The target here is a DUF6894 family protein from *Rhizobium*, and the binder is a nanobody, a single antibody domain that binds mainly through three loops, CDR1 to CDR3.

Target: MPKFYLHIVYADRIVPDLEGISFTDLEEAKQEARDSLPDLVAQALLSRRPDIPLAINICNANGDAVASVATDAAIPQLSPAAPPASGGGPGNGR

Starting nanobody: QVQLVESGGGSVQAGGSLRLSCAASGYTSSIQVIAWFRQAPGKGDERVAVINIVSGYTNYADSVKGRFTISQDNAKNTVYLQMNSLKPEDTALYYCASMSVLGGNYGYSNWGQGTQVTVSS

A model of the two together, with the target as the first chain:
């Protein structure tokens, strides 16, 4: 199973995934990125962190960027006042 | 391992337009983000525009929002900054920088030399 690295990208820095995760294919890696972004945004808003990530960028073992899941693509058109959960996970991969 | 070269700077009258280019070479497939910065005389650096070159997502400083547009041409490994409605306060050295996951630096680790933009009133 190929290994992918799911890096969290901010405007001023990258929080790297140094270990990587084995997936069946790239589409599963993209789905994991979609599933992770709502939680990252919720934690930033709830802990009053100043930074919302721009995206998760997915790299292969060579460090090549092969895909990206943007934060606004992974989260439904939610009010900026709160990170509510609509039933069934509307924040990603609907 | 990544080199960035800017071009397109010059002098223009207020209200005019310029387009800057940031050409990347080397291991360009590792680049995650390219941003344009500027440094005006007597001021610190300002990040004016950011593009996630993988997703195409962009972000702008309030000072340039609506006037500047960052874009990319993946075939040429080049990022552009279209600057419209230029003001004298836009006068600065403009330079691009990139973030990648190589080399252990997870901020802006590769910097161009810059291109001067001068806007006369």
């Amino acid at each position: 199973m190929p290994k992918f690295y799911l890096h969290i990208v901010y405007a001023d820095r990258i929080v790297p995934d140094l270990e990587g995760i084995s997936f069946t294919d790239l589409e599963e890696a993209k789905q994991e990125a979609r599933d992770s972004l709502p939680d990252l945004v919720a934690q930033a808003l709830l802990s009053r962190r100043p930074d919302i990530p721009l995206a998760i960028n997915i790299c292969n073992a060579n460090g090549d960027a092969v895909a990206s899941v943007a934060t606004d693509a992974a989260i439904p058109q939610l009010s900026p006042a709160a990170p509510p959960a609509s039933g069934g996970g509307p924040g990603n991969g609907r | 391992q990544v080199q960035l070269v800017e071009s397109g700077g010059g002098s223009v009258q207020a209200g005019g337009s310029l387009r800057l280019s940031c050409a990347a070479s080397g291991y360009t497939s590792s680049i995650q983000v390219i941003a344009w910065f500027r440094q005006a005389p007597g001021k610190g650096d300002e990040r004016v525009a950011v593009i996630n070159i993988v997703s195409g997502y962009t972000n702008y400083a309030d000072s340039v929002k609506g006037r500047f547009t960052i874009s990319q041409d993946n075939a040429k490994n080049t990022v552009y900054l279209q600057m419209n409605s230029l003001k004298p306060e836009d006068t600065a050295l403009y330079y691009c920088a990139s973030m990648s996951v190589l080399g252990g630096n997870y901020g802006y680790s590769n910097w161009g030399q810059g291109t001067q933009v001068t806007v006369s009133s």

Numbering simply runs along each chain, so it won't match the usual antibody schemes. The target's site is a patch of strands and loops. The strands offer small or greasy residues (V9, L54, A55, A67, A70) around a polar N57. The loop from Y10 to L18 carries D12, R13 and I14, and a second loop, N62 to A65, carries the acidic D64.

Both the structures and the verdicts on binding are computed, the latter from how a structure prediction model scored each interface; nothing was measured. Each mutant is compared with the best design so far, the parent.

## N52→F + V54→G

Both substitutions fell in the binder's CDR2. In the parent, N52 hydrogen-bonded to the target's N57, while V54 packed against N57, A65, A67 and S68. Binding-wise, this variant was predicted to be severely impaired, so the parent stayed. The model could not place the mutant reliably, leaving no new contacts to read. Phenylalanine cannot replace asparagine's hydrogen bond and glycine has no side chain to pack, so either change could have contributed.

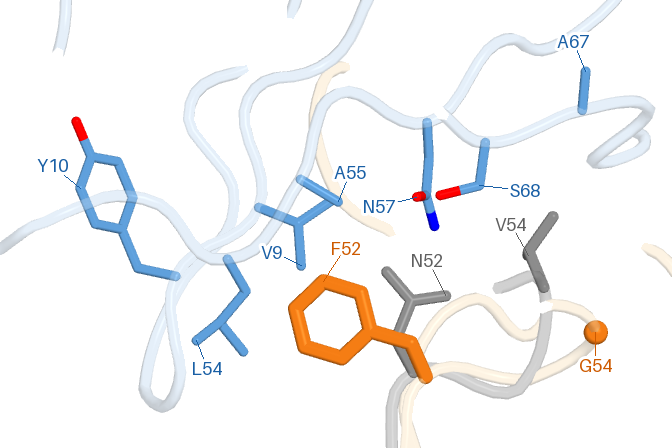
N52→F and V54→G near the target's L54, N57, A67 and S68, with the old side chains in gray, the new in orange and the target's residues in blue. These views use one predicted model apiece and draw its polar contacts as dashes; the text goes by what most predictions agree on, which may be fewer bonds.

## S29→N

S29, in CDR1, hydrogen-bonded to the target's D64 and packed against it, while its backbone paired with that of A65. If the binder underwent S29→N, its complex with the target was predicted to form about as readily. The parent was kept. N29 lost the hydrogen bond to D64 but still packed there, and the backbone pairing with A65 survived. Serine and asparagine are both small and polar, which may be why the swap mattered so little.

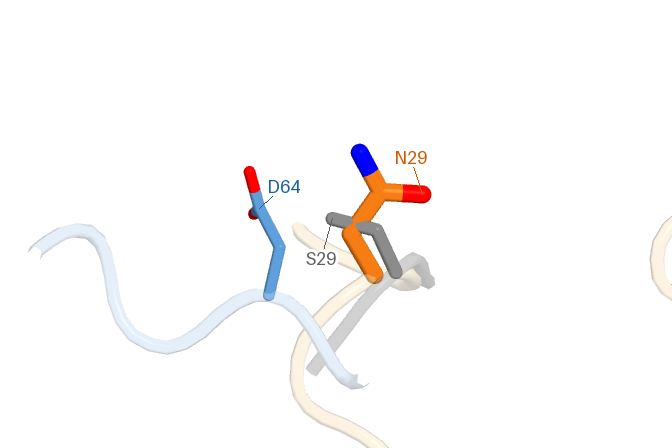
S29→N beside the target's D64.

## S55→W + Y106→I

S55, in CDR2, lay only loosely against the target's S68. Y106, in CDR3, packed on I14 and P16 and paired backbone to backbone with I14. The model suggested that the two substitutions together strongly hindered recognition of the target, and the parent remained. No dependable placement emerged. Tryptophan is far bulkier than serine and may not have fitted, but the loss of Y106's aromatic ring could equally be to blame.

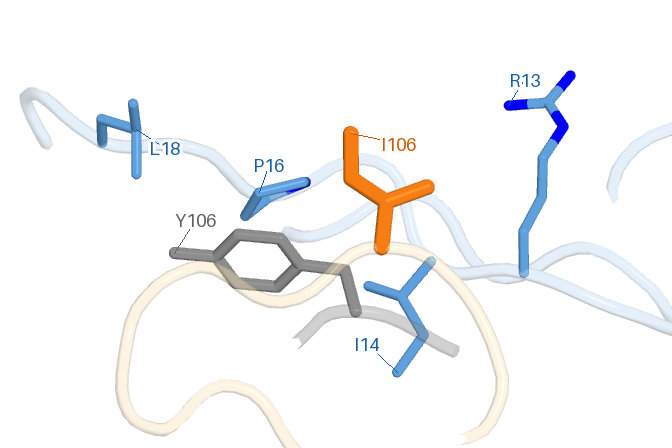
Y106→I near the target's R13, I14, P16 and L18.

## N52→Q + S100→I

N52 again started with its hydrogen bond to the target's N57; S100, in CDR3, just grazed I14. The binder was altered at both positions, and its predicted grip on the target was thereby greatly loosened. The parent carried on. The mutant's position on the target was too uncertain to interpret. Glutamine has the same amide group as asparagine on a longer arm, so length may matter at 52, though S100→I clouds the point.

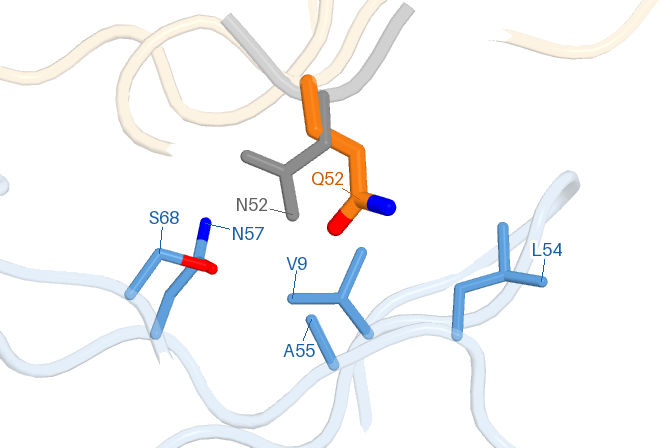
N52→Q near the target's V9, L54, N57 and S68.

## Y108→Q

Y108, in CDR3, hydrogen-bonded to the backbone of the target's A11 and packed on A11 and D12. Binding-wise, the Y108→Q variant was predicted to be severely impaired, with no other change to share the blame. The parent stayed in place. The model gave no trustworthy pose. Glutamine can still hydrogen-bond but lacks an aromatic ring, so the ring's packing was probably important.

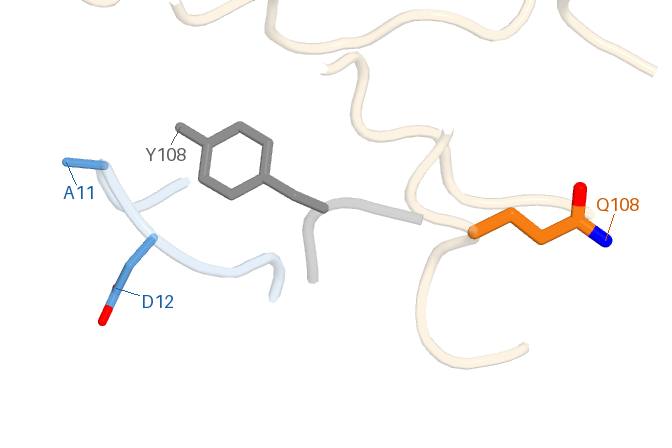
Y108→Q beside the target's A11 and D12.

## V101→L + G107→D

Both residues sit in CDR3. V101 packed on the target's H7 and I14, and G107 skimmed D12 and R13. If the binder underwent this pair of substitutions, its complex was predicted to form less readily, and the parent was retained. L101 kept both of its partners, and D107 stayed loosely near D12 and R13. Elsewhere, N52 gained a hydrogen bond to S68 and Y57 packed on A70, but Y27 lost its hydrogen bond to D64 and S29 its packing there. One possible cause is repulsion between D107 and the target's own acidic D12.

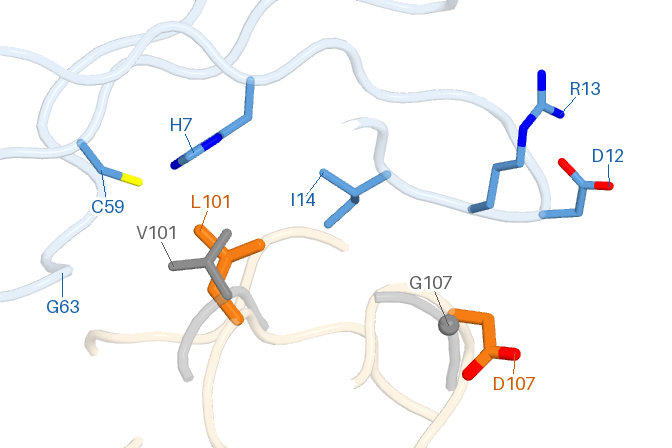
V101→L and G107→D near the target's H7, D12, R13 and I14.

## Y27→F + Y106→W

Y27, in CDR1, hydrogen-bonded to D64 and to the backbone of N62, and packed on D64. Y106 held its CDR3 place against I14 and P16. The model suggested that this pair hindered recognition of the target, so the parent went forward unchanged. F27 had no lasting contact. W106 kept its predecessor's contacts and added L18, while V101 moved off I14 towards C59 and G63. Phenylalanine lacks tyrosine's hydroxyl, which may explain the lost hydrogen bonds, but the two effects cannot be separated.

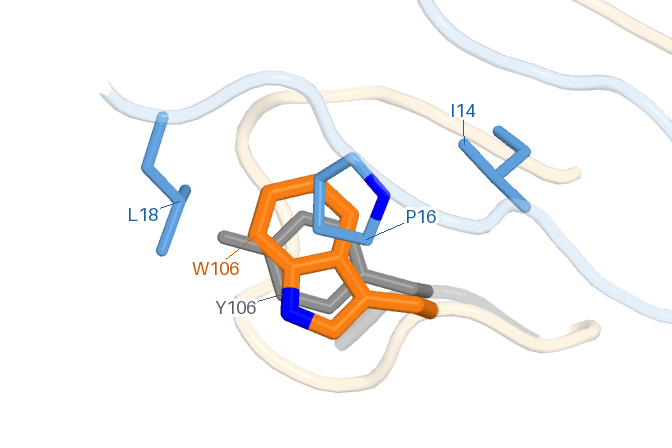
Y106→W against the target's I14, P16 and L18.

## Q32→P

Q32, in CDR1, packed on the target's I14 and hydrogen-bonded to N57. The binder was altered by this single substitution, and its predicted grip on the target was thereby greatly loosened. The parent survived. No firm binding pose came out of the model. Proline has no polar side chain to meet N57 and also stiffens the loop, so either property could be at fault.

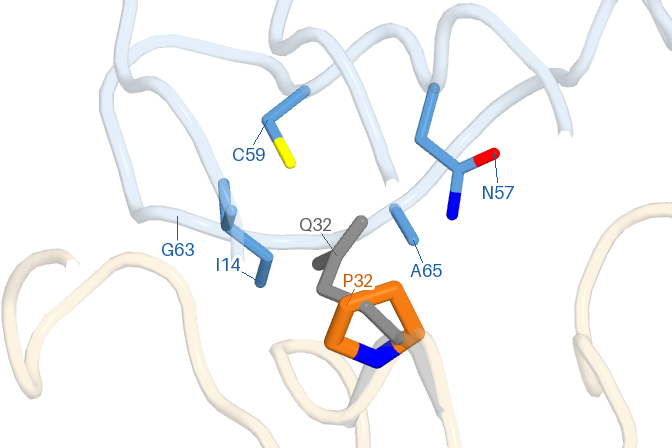
Q32→P near the target's I14, N57, G63 and A65.

## Y57→F + Y108→A

Y57, in CDR2, packed on the target's L54, and Y108 made its hydrogen bond and packing contacts at A11 and D12. Binding-wise, the double variant was predicted to be severely impaired, and the parent was not replaced. Again the complex could not be placed with confidence. Alanine removes nearly all of Y108's side chain, a likely cause given how Y108→Q fared alone, although Y57→F was not tested separately.

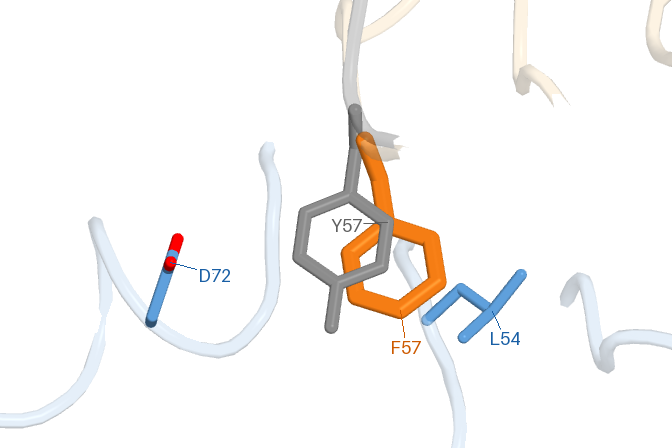
Y57→F near the target's L54 and D72.

## Y27→R + Y57→N

Y27 touched D64 and N62 as before, and Y57 packed on L54. If the binder underwent these two substitutions, its complex with the target was predicted to form more readily, and this mutant became the new parent. R27 kept the hydrogen bond to the backbone of N62, N57 sat loosely near A70 and D72, and the framework residue R47 now packed on D12 as well as A11. A positive charge near the acidic D64 may have helped, but the pair was only tested together.

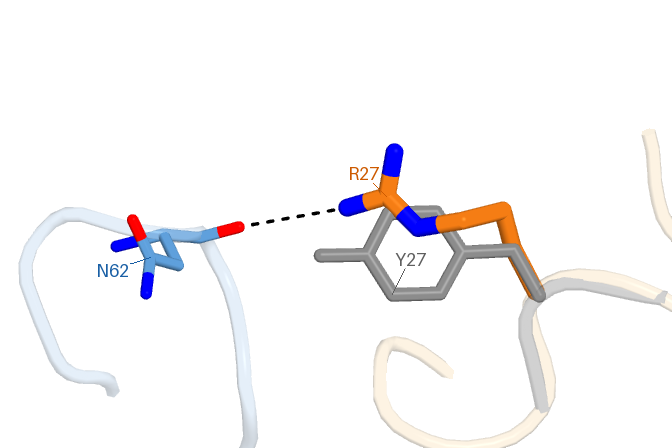
Y27→R beside the target's N62.

## N52→F + N57→Y

In the new parent, the binder's N52 hydrogen-bonded to both N57 and S68 of the target, while the binder's own N57 merely brushed A70 and D72. The model suggested that changing both strongly hindered recognition of the target, so the parent held. F52 packed on V9, L54 and A55, Y57 found no stable partner, and V54 lost its packing on the target's N57. Phenylalanine gained greasy contacts but could not hydrogen-bond, which perhaps left polar groups unsatisfied.

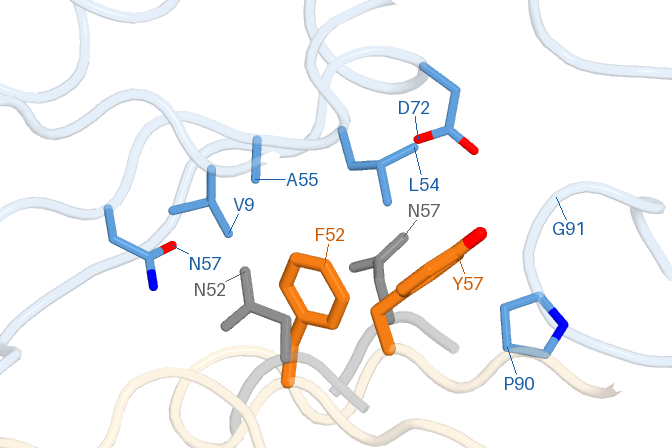
N52→F and N57→Y near the target's V9, L54, N57 and D72.

## N52→Q + S100→R

N52 held its hydrogen bonds to N57 and S68, and S100 sat at the edge of I14. The binder was altered at both sites, and its predicted grip on the target was thereby greatly loosened. The parent was kept. The model did not commit to a pose. Glutamine's extra length is a plausible problem, but arginine at 100 is also much larger than serine.

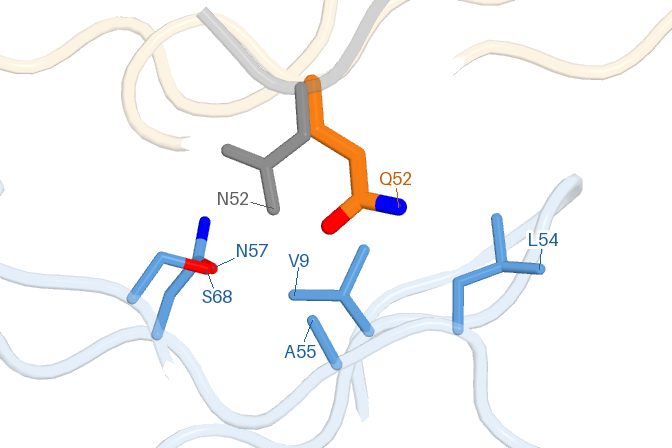
N52→Q near the target's V9, L54, N57 and S68.

## N59→Y + Y108→M

N59, in CDR2, grazed the target's L54; Y108 still bonded to the backbone of A11 and packed on A11 and D12. Binding-wise, this variant was predicted to be severely impaired, and the parent stood. The binder shifted on the target. Y59 packed on L54 and A81, while M108 only skimmed A11 and D12. Methionine has no hydroxyl or aromatic ring, so it may have been unable to anchor CDR3 as tyrosine did.

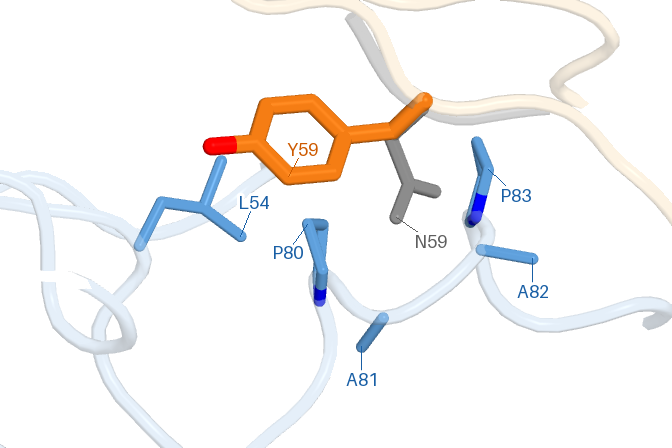
N59→Y near the target's L54, P80 and A81.

## R27→N

R27 hydrogen-bonded to the backbone of the target's N62. If the binder underwent R27→N, its complex was predicted to form less readily, and the parent was retained. N27 made no lasting contact, and the binder settled in a different pose. Asparagine is shorter and uncharged, so it probably could not do arginine's job here.

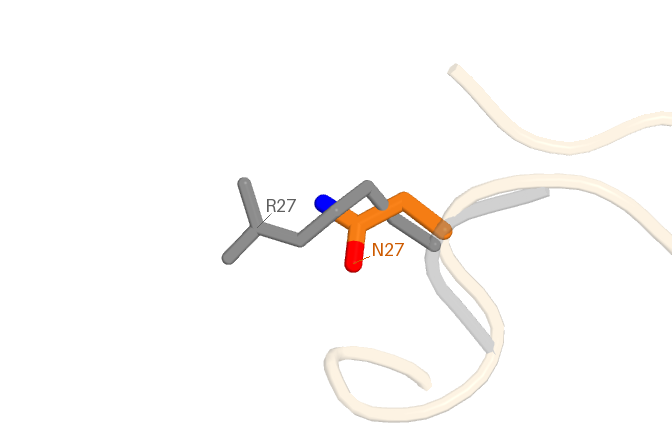
R27→N, with no target residue close enough to be drawn.

## Q32→Y + Y106→P

Q32 packed on I14 and hydrogen-bonded to N57, and Y106 packed on I14 and P16 while pairing its backbone with I14. The model suggested that the two substitutions strongly hindered recognition of the target. The parent continued. No reliable arrangement was found. Proline restricts the backbone, which may have upset the pairing at I14, but Q32→Y could also have done harm.

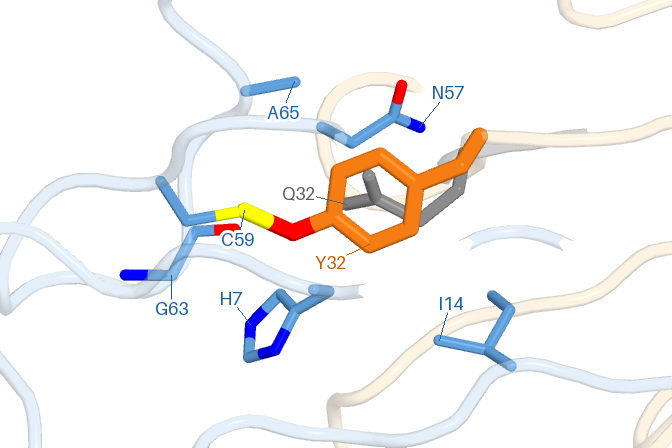
Q32→Y near the target's H7, I14, N57 and A65.

## R27→W + V101→N

R27 bonded to the backbone of N62, and V101 packed on H7 and I14. The binder was altered at both positions, and its predicted grip on the target was thereby greatly loosened, leaving the parent in place. The pose changed. W27 had no steady partner, while N101 hydrogen-bonded to the backbone of D12 and packed on D12 and R13. Trading greasy valine for polar asparagine may have cost the contact with I14.

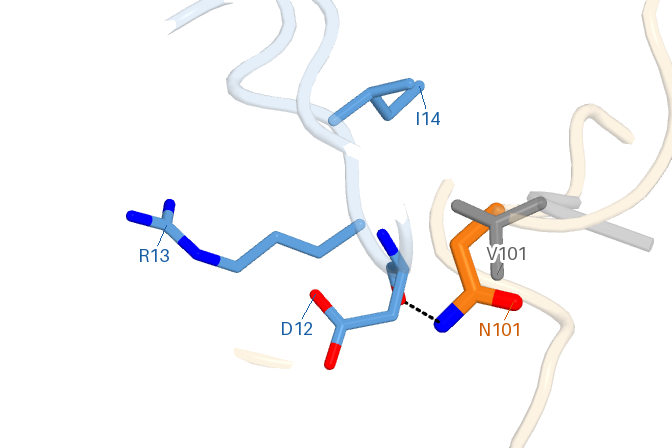
V101→N near the target's D12, R13 and I14.

## I51→A + S100→D

I51, in CDR2, had no steady contact with the target, and S100 lay lightly against I14. Binding-wise, the double variant was predicted to be improved, and it became the new parent. Yet A51 still touched nothing consistently, and D100 remained just as loosely placed by I14. The contacts do not explain the gain, nor which substitution produced it.

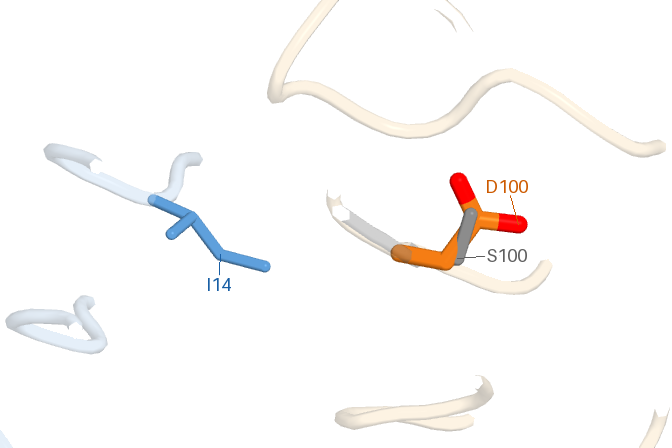
S100→D beside the target's I14.

## V33→A

V33, in CDR1, only grazed the target's V9. If the binder underwent V33→A, its complex was predicted to form more readily, so this mutant was carried forward. A33 still grazed V9. Nearby, the backbone of Q32 gained a hydrogen bond to the target's N57, and the side chain of the binder's N57 gained one to the backbone of L54, while N52 lost its bond to S68. The smaller side chain may have let its neighbors settle closer.

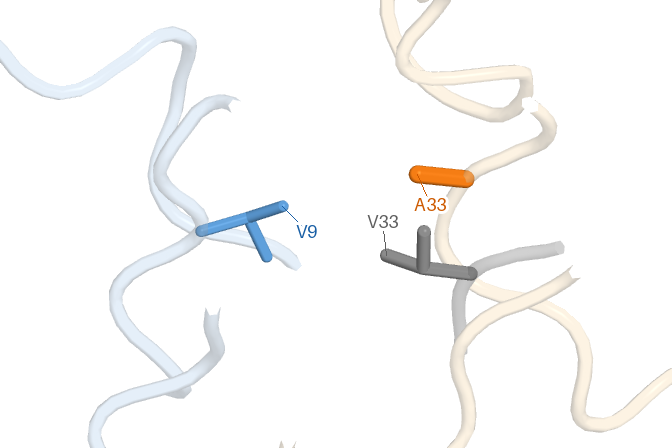
V33→A beside the target's V9.

## The final design

The last parent was the best design overall, with a large predicted gain over the start. It carries Y27→R, V33→A, I51→A, Y57→N and S100→D. In its modelled complex, R27 also forms a salt bridge with D64.

Final nanobody: QVQLVESGGGSVQAGGSLRLSCAASGRTSSIQAIAWFRQAPGKGDERVAVANIVSGNTNYADSVKGRFTISQDNAKNTVYLQMNSLKPEDTALYYCASMDVLGGNYGYSNWGQGTQVTVSS

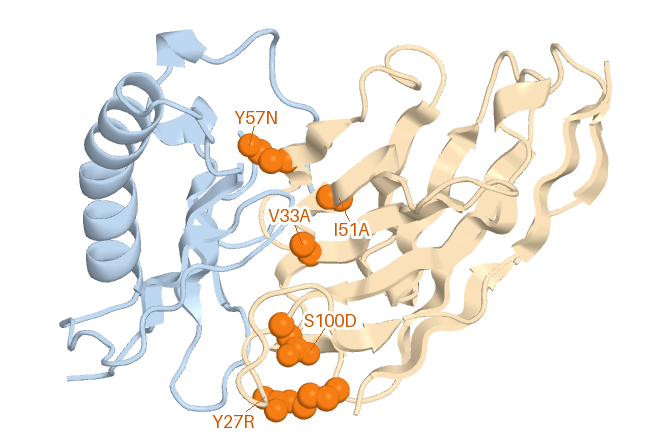
The whole final complex, with the target in pale blue, the binder in pale orange and the side chains that differ from the start as orange spheres.

## What this target wants from a binder

The predictions favor a tyrosine at 108, where an aromatic ring and a hydroxyl meet A11 and D12. Glutamine failed there alone, and alanine and methionine failed in combinations. Y106 also looks worth keeping against I14 and P16, though isoleucine, tryptophan and proline were only tried alongside other changes.

Facing the target's N57, the predictions favor Q32 and N52. Proline at 32 was costly by itself. At 52, both the longer glutamine and the greasy phenylalanine did badly, always with a partner substitution. V101 and V54 seem to suit their greasy or small surroundings, but their replacements were never isolated either.

Near N62 and D64, position 27 favors a long, positively charged side chain: asparagine was worse than arginine on its own. Position 29 tolerates serine or asparagine. At 33, small is better. Alanine at 51, asparagine at 57 and aspartate at 100 arrived in successful pairs, so their separate worth is unknown.

The things to avoid are losing the CDR3 tyrosines, leaving the target's N57 without a polar partner, and assuming that extra bulk or extra contacts will bring a better predicted binder.